Client: The target is a bacterial DUF433 domain-containing protein.

Target sequence: MLVLTPKSYVEYRNDAYWVEGTRISLDSIVYTFRQGLSPESIVQSFPLLTLEQVYGAIAFYLANCTEIDAYLAAEEAAFDSMPQPLQASDPDLHNKLVAAKVARQQL

Starting minibinder sequence: SKHIKISIPELKQVLKVDLFYRSKEIVKEAKNFEEYSDRMIKVADELLEKAKEIFGKETADKVEDSAFDLLLKLLVYNKKIMEQ

The predicted pose of the binder on its target:
């Protein structure tokens, strides 16, 4: 008799939820799912994932949606609470980023 | 075109999440703000290059300014913390 081992699709690592064994956040899967995209459409945006991994992450979310919705809202609030910088507030840093962007456009 | 389609708002959200989580990781590892900022600029560059390869140059170009705006926000915030 063959007994299959249960499979985990989501891991908690470094204070975040990830698709098991990857650097793809659960957040990214949940946000695309909330927009109404099918798992088949979602996997097209994440070509390093299998359809199995996408379905597994969605199933995890649906099973834990209250907790994961709160987690996502807290992360969004943390990001949105950061002040929007004025260009003049740190001109050297702003110029560093402009230079990096210009360098990209020359390739 | 051979590239995978994605909506611009969706791509912006994916980039925002990726930048935010990489920032949390790098701020713990970097010795100082200069190392943090250099590594984060590389992250933004790598994400935009990956977007170009997957979704095409036109799509990646449309989100480049947004990615750098998000990067600036993260850099200013973490500079204040790391240098105090």
């Amino acid at each position: 008799m063959l007994v299959l081992t249960p499979k985990s699709y989501v891991e908690y690592r470094n204070d975040a939820y990830w698709v098991e064994g990857t650097r793809i956040s659960l957040d990214s899967i949940v946000y695309t799912f909330r927009q109404g995209l099918s798992p088949e459409s979602i996997v097209q945006s994440f070509p390093l994932l299998t359809l199995e991994q996408v379905y597994g992450a969605i199933a995890f979310y649906l099973a834990n949606c209250t907790e994961i919705d709160a987690y996502l809202a807290a992360e969004e609030a943390a990001f949105d609470s950061m002040p929007q910088p004025l260009q003049a507030s740190d001109p050297d840093l702003h110029n560093k980023l402009v230079a990096a962007k210009v360098a990209r456009q020359q390739l | 075109s051979k590239h995978i389609k994605i909506s611009i708002p969706e791509l912006k959200q994916v980039l925002k999440v990726d930048l935010f989580y990489r920032s949390k990781e790098i701020v713990k590892e970097a010795k100082n703000f200069e190392e943090y900022s250099d590594r984060m600029i590389k992250v933004a560059d790598e994400l935009l290059e990956k977007a170009k390869e997957i979704f095409g140059k036109e799509t990646a170009d449309k989100v480049e300014d947004s990615a750098f705006d998000l990067l600036l926000k993260l850099l200013v915030y973490n500079k204040k913390i790391m240098e105090q």

Consultant: All structures and effects on binding discussed here are computed estimates, untested by experiment.

Client: What does Y21A in the binder's first helix do in the opening round?

Consultant: It gives a far better predicted binder and becomes the baseline. Tyrosine lies against target A16, W18, S25 and E75 and hydrogen-bonds to D27 and Y71, whereas alanine touches only W18. However, binder D18 gains a hydrogen bond to target S25, and binder F20 and R22 reach target A78 and W18, respectively. Removing the ring probably lets the helix settle closer.

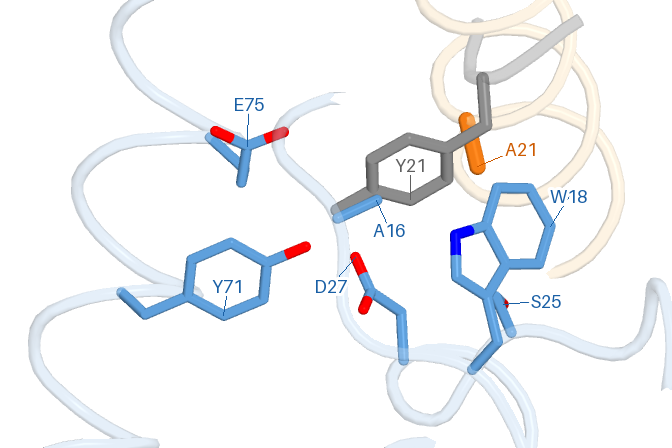
Y21A is shown near target W18, D27 and Y71, with the old side chain gray, the new one orange and target residues blue. Each close-up shows one of several predicted models, with close polar atoms joined by dashes; the description keeps to bonds found in a majority of the models.

Client: What about V17S, one turn earlier?

Consultant: It is predicted to be tolerated, with no gain, so valine stays. The smaller, polar serine keeps valine's contacts with target D27 and Y31 but loses S28. A new hydrogen bond from binder Q13 to target Y31 may compensate.

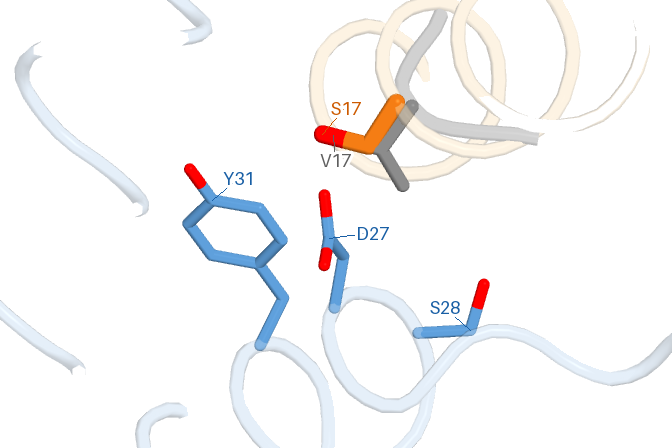
V17S is shown with target D27, S28 and Y31.

Client: And L72I, in the third helix?

Consultant: Predicted binding is about the same, and the baseline keeps leucine. Both isomers nestle against target P85, L93 and L97, with isoleucine adding H94. This largely nonpolar patch seems to accept either shape.

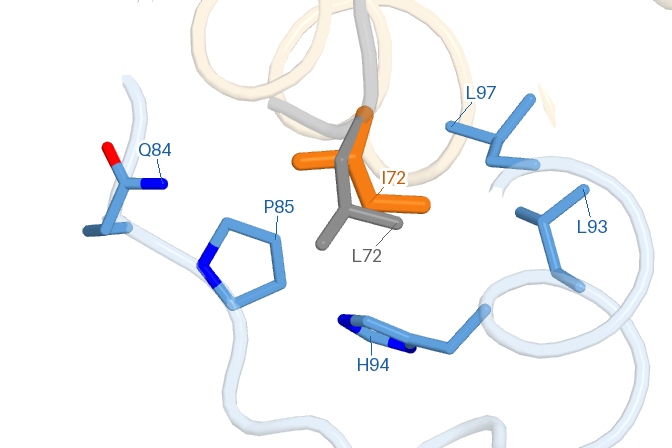
L72I appears beside target P85, L93, H94 and L97.

Client: How does E64N fare in that same helix?

Consultant: The calculation has no clear preference, so glutamate remains. It rests against target K101 and forms a salt bridge with R104, while the shorter, neutral asparagine only grazes these residues and Q105. The bridge may be dispensable because other binder acids also pair with R104.

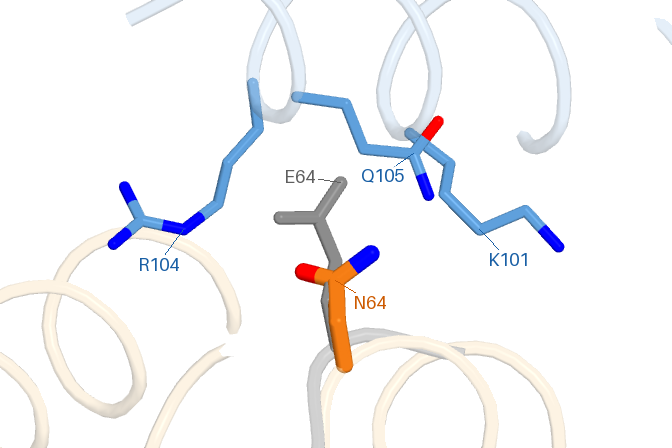
E64N is shown with target K101, R104 and Q105.

Client: What happens with E49D in the second helix?

Consultant: The modelled interface holds steady, and the edit is not kept. Aspartate is one carbon shorter than glutamate but preserves both the negative charge and the salt bridge to target R104.

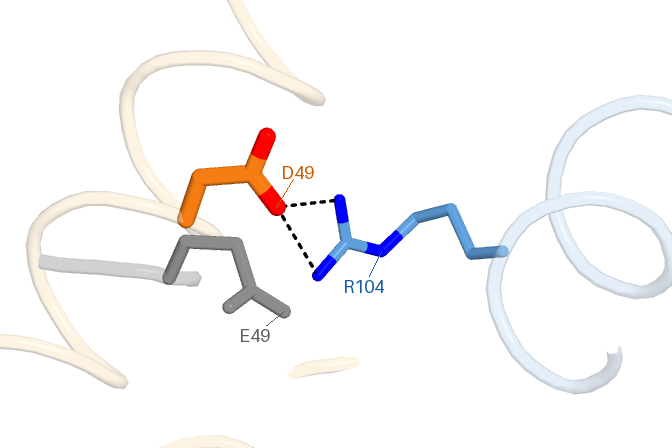
E49D appears next to target R104.

Client: What does the round with A21F show?

Consultant: Predicted binding is far weaker, so alanine stays. Phenylalanine trades contact with target W18 for A16, D27 and E75, and the contacts that binder D18, F20 and R22 gain alongside alanine disappear. Both aromatic residues fare poorly here despite touching more of the target, which suggests that their bulk holds neighboring residues away.

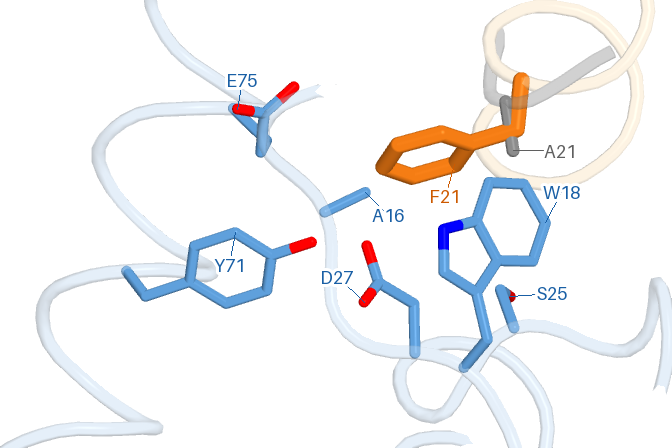
A21F is shown among target A16, W18, D27 and E75.

Client: Back in the second helix, what about E49L?

Consultant: It is predicted to be tolerated, though the baseline is unchanged. Leucine cannot form glutamate's salt bridge and only brushes target R104. Taken with the aspartate result, this suggests that binder position 49 does not need a charge.

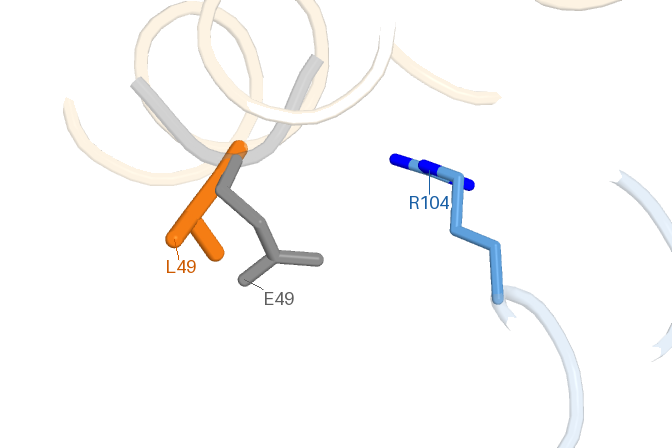
E49L is drawn with target R104.

Client: And F20V in the first helix?

Consultant: Predicted binding hardly moves, and phenylalanine is retained. Its ring spans target E75, A78, F79 and M82, while valine reaches only F79. Binder K16 also loses its salt bridge to target D80, as binder E25 gains one to target R23. The contacts do not readily explain why so much packing can go.

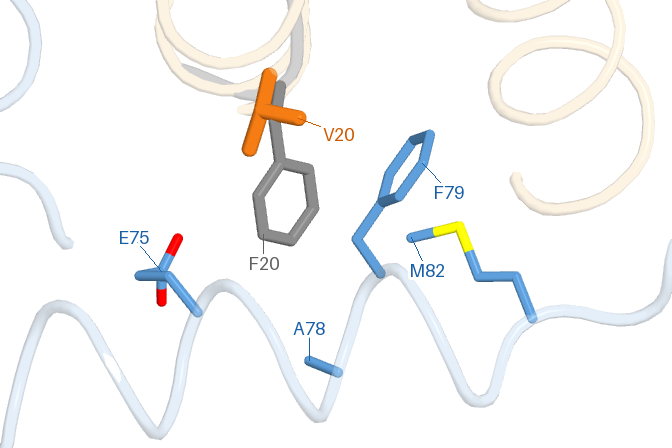
F20V appears with target E75, A78, F79 and M82.

Client: Further along that helix, what does E25W do?

Consultant: It gives a comparable predicted binder and is not carried forward. Glutamate pairs with target R13 and touches N14, whereas tryptophan lies against R13, W18 and R23. That broad packing and a new salt bridge from binder E29 to target R23 may offset the losses, which include binder D18's hydrogen bond to target S25.

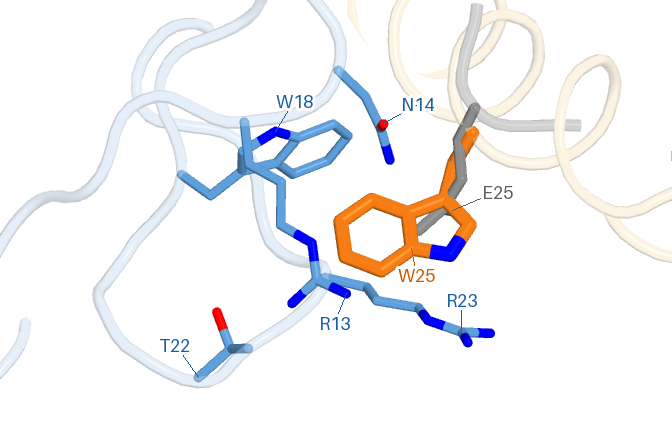
E25W is shown near target R13, N14, W18 and R23.

Client: How about E10N, near the start of the helix?

Consultant: The calculation rates it about level with the baseline, which stands. Glutamate only skims target Q35 and L37, and asparagine sits against Q35. Exchanging the acid for a short, neutral polar group seems to matter little.

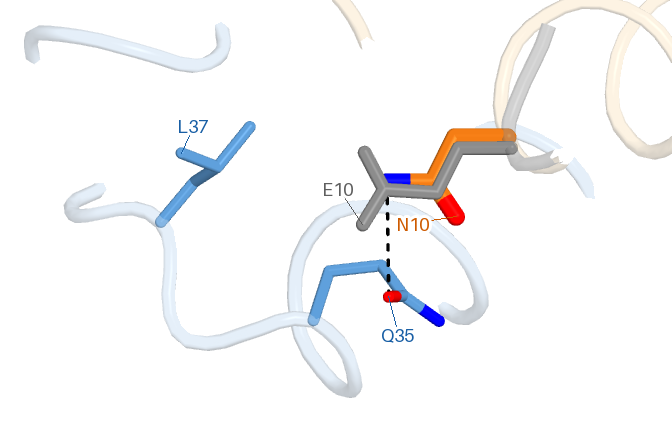
E10N is drawn beside target Q35 and L37.

Client: What comes of I4Q in the binder's N-terminal loop?

Consultant: Predicted binding is essentially unchanged, so isoleucine stays. It leans on target Q44, while glutamine hydrogen-bonds to Q44 and the backbone of S41. Those bonds may merely repay the cost of taking polar groups away from water.

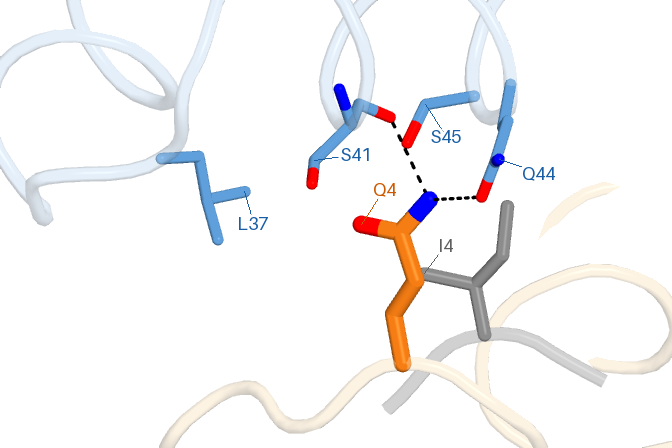
I4Q appears near target S41 and Q44.

Client: And the round with K28Q, late in the first helix?

Consultant: The edit is neutral in the calculation and is left out. Glutamine keeps lysine's contact with target N14 but gives up the salt bridge to D15, so that charge pair appears to contribute little.

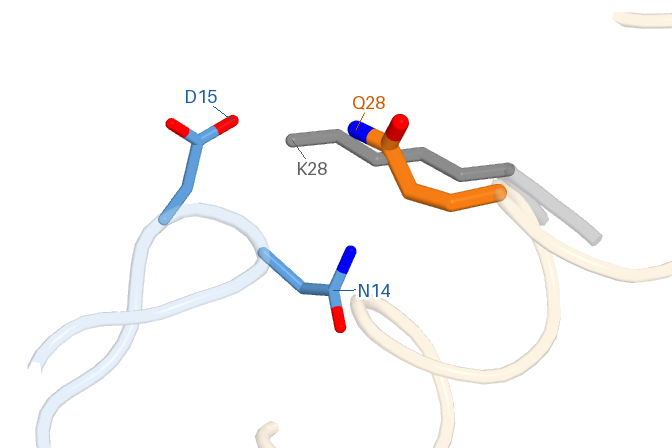
K28Q is shown with target N14 and D15.

Client: What about K16H, in the middle of that helix?

Consultant: The modelled interface deteriorates sharply, and lysine is retained. Lysine forms salt bridges with target E76 and D80 while lying against F79. Histidine, shorter and mostly uncharged, keeps only the F79 contact, and a few binder contacts elsewhere drop away. This acidic patch probably calls for a long, positively charged partner.

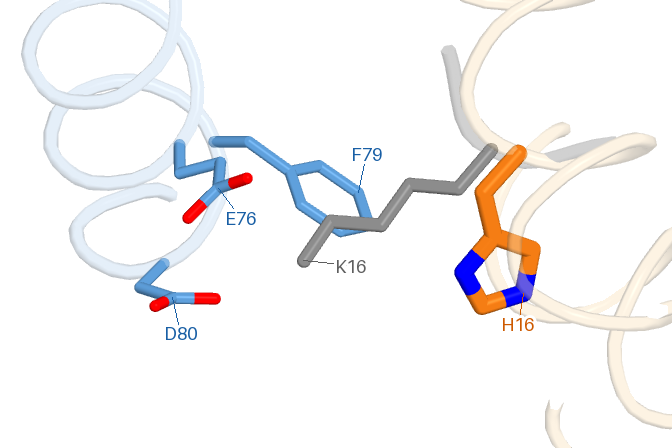
K16H is drawn with target E76, F79 and D80.

Client: How does L75Y fare in the third helix?

Consultant: It is a poorer predicted binder, so leucine stays. Both residues contact target L93 and L97, but packing shifts elsewhere and a backbone hydrogen bond between binder D45 and target R104 is lost. The larger, polar-tipped ring may fit these leucines less comfortably, though the contacts do not settle the cause.

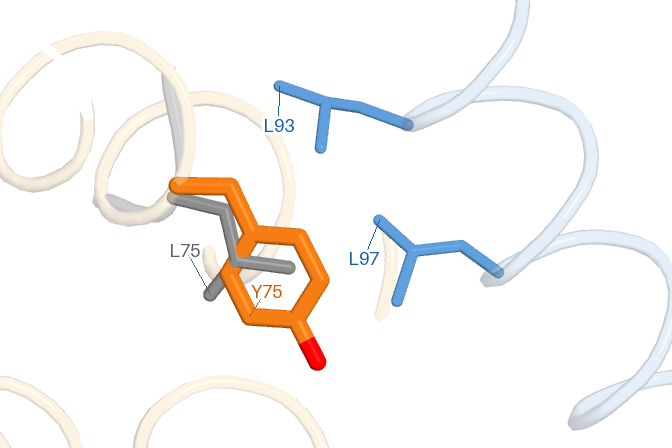
L75Y appears beside target L93 and L97.

Client: What does D18E do in the first helix?

Consultant: It is predicted to be advantageous and joins Y21A in the baseline. Glutamate keeps aspartate's hydrogen bonds to target S25 and S28 and adds one to the backbone of S25. Since the charge is the same, the extra reach is the likely benefit.

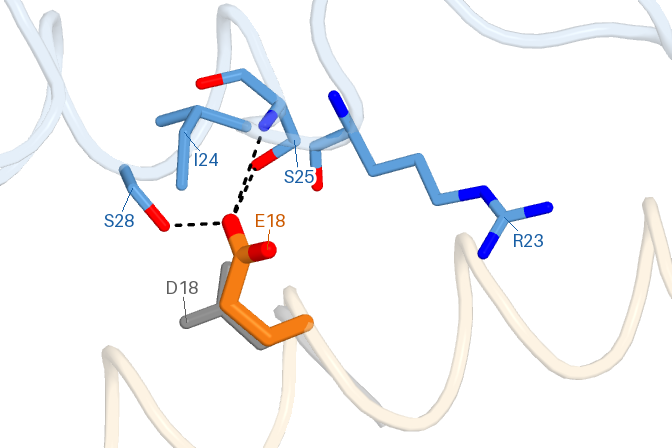
D18E is shown near target S25 and S28.

Client: On that baseline, what about A21G?

Consultant: It is disfavored by the calculation, and alanine remains. Glycine scarcely reaches target W18, and binder R22 and K24 lose their packing against target W18 and D15, respectively. Alanine's methyl group probably supplies useful contact without crowding, and glycine's flexibility may also loosen the helix.

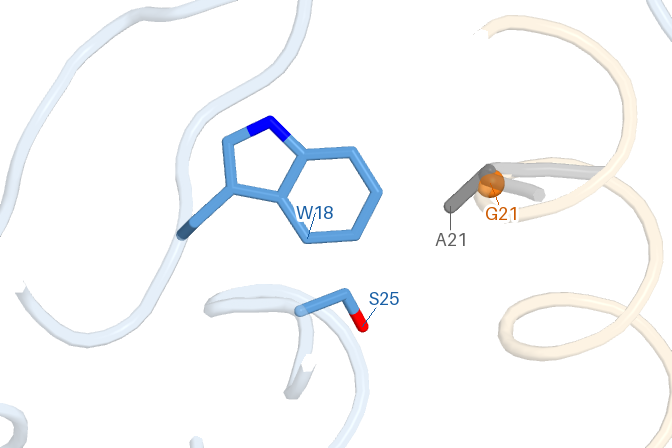
A21G is drawn with target W18 and S25.

Client: And E10L, earlier in that helix?

Consultant: Predicted binding is far stronger, and the edit enters the baseline. At this stage glutamate contacts target T32 and Q35; leucine keeps both and adds L37. Because asparagine also removes the charge, without benefit on the earlier baseline, hydrophobic packing is the more plausible explanation.

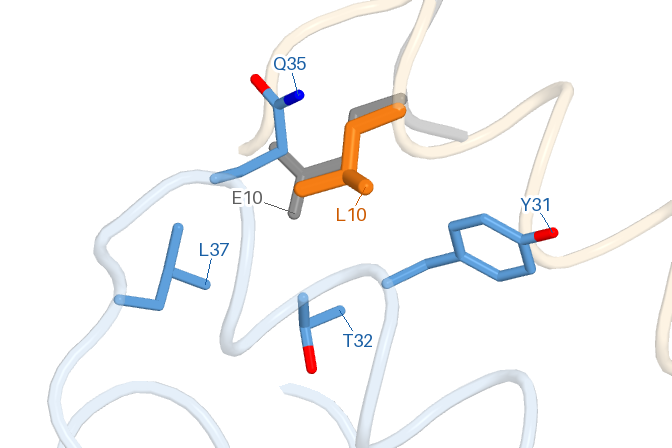
E10L appears among target Y31, T32, Q35 and L37.

Client: Which design ranks highest overall?

Consultant: The one combining E10L, D18E and Y21A. It is a far better predicted binder than the starting design, and its interface is modelled with confidence.

Its sequence is: SKHIKISIPLLKQVLKVELFARSKEIVKEAKNFEEYSDRMIKVADELLEKAKEIFGKETADKVEDSAFDLLLKLLVYNKKIMEQ

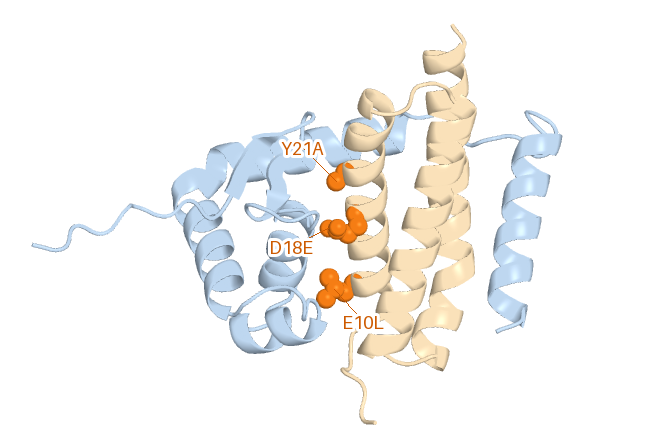
The whole complex is shown with the target pale blue, the binder pale orange and the E10L, D18E and Y21A side chains as orange spheres.

Client: What does this target want from a binder, then?

Consultant: The predictions favor a closely fitted first helix. That means a hydrophobic leucine at binder position 10 beside target L37, and a positive lysine at 16 for target E76 and D80. At 18 they prefer glutamate, long enough to reach the backbone of target S25, and at 21 a small alanine against target W18. In the third helix, aliphatic side chains at binder positions 72 and 75 suit target L93 and L97.

Binder positions 4, 17, 20, 25, 28, 49 and 64 each tolerate the edits tried, one at a time, so a visible contact is not necessarily an important one. The predictions argue against an aromatic ring or glycine at binder position 21, tyrosine at 75, and giving up the long, charged side chain at 16.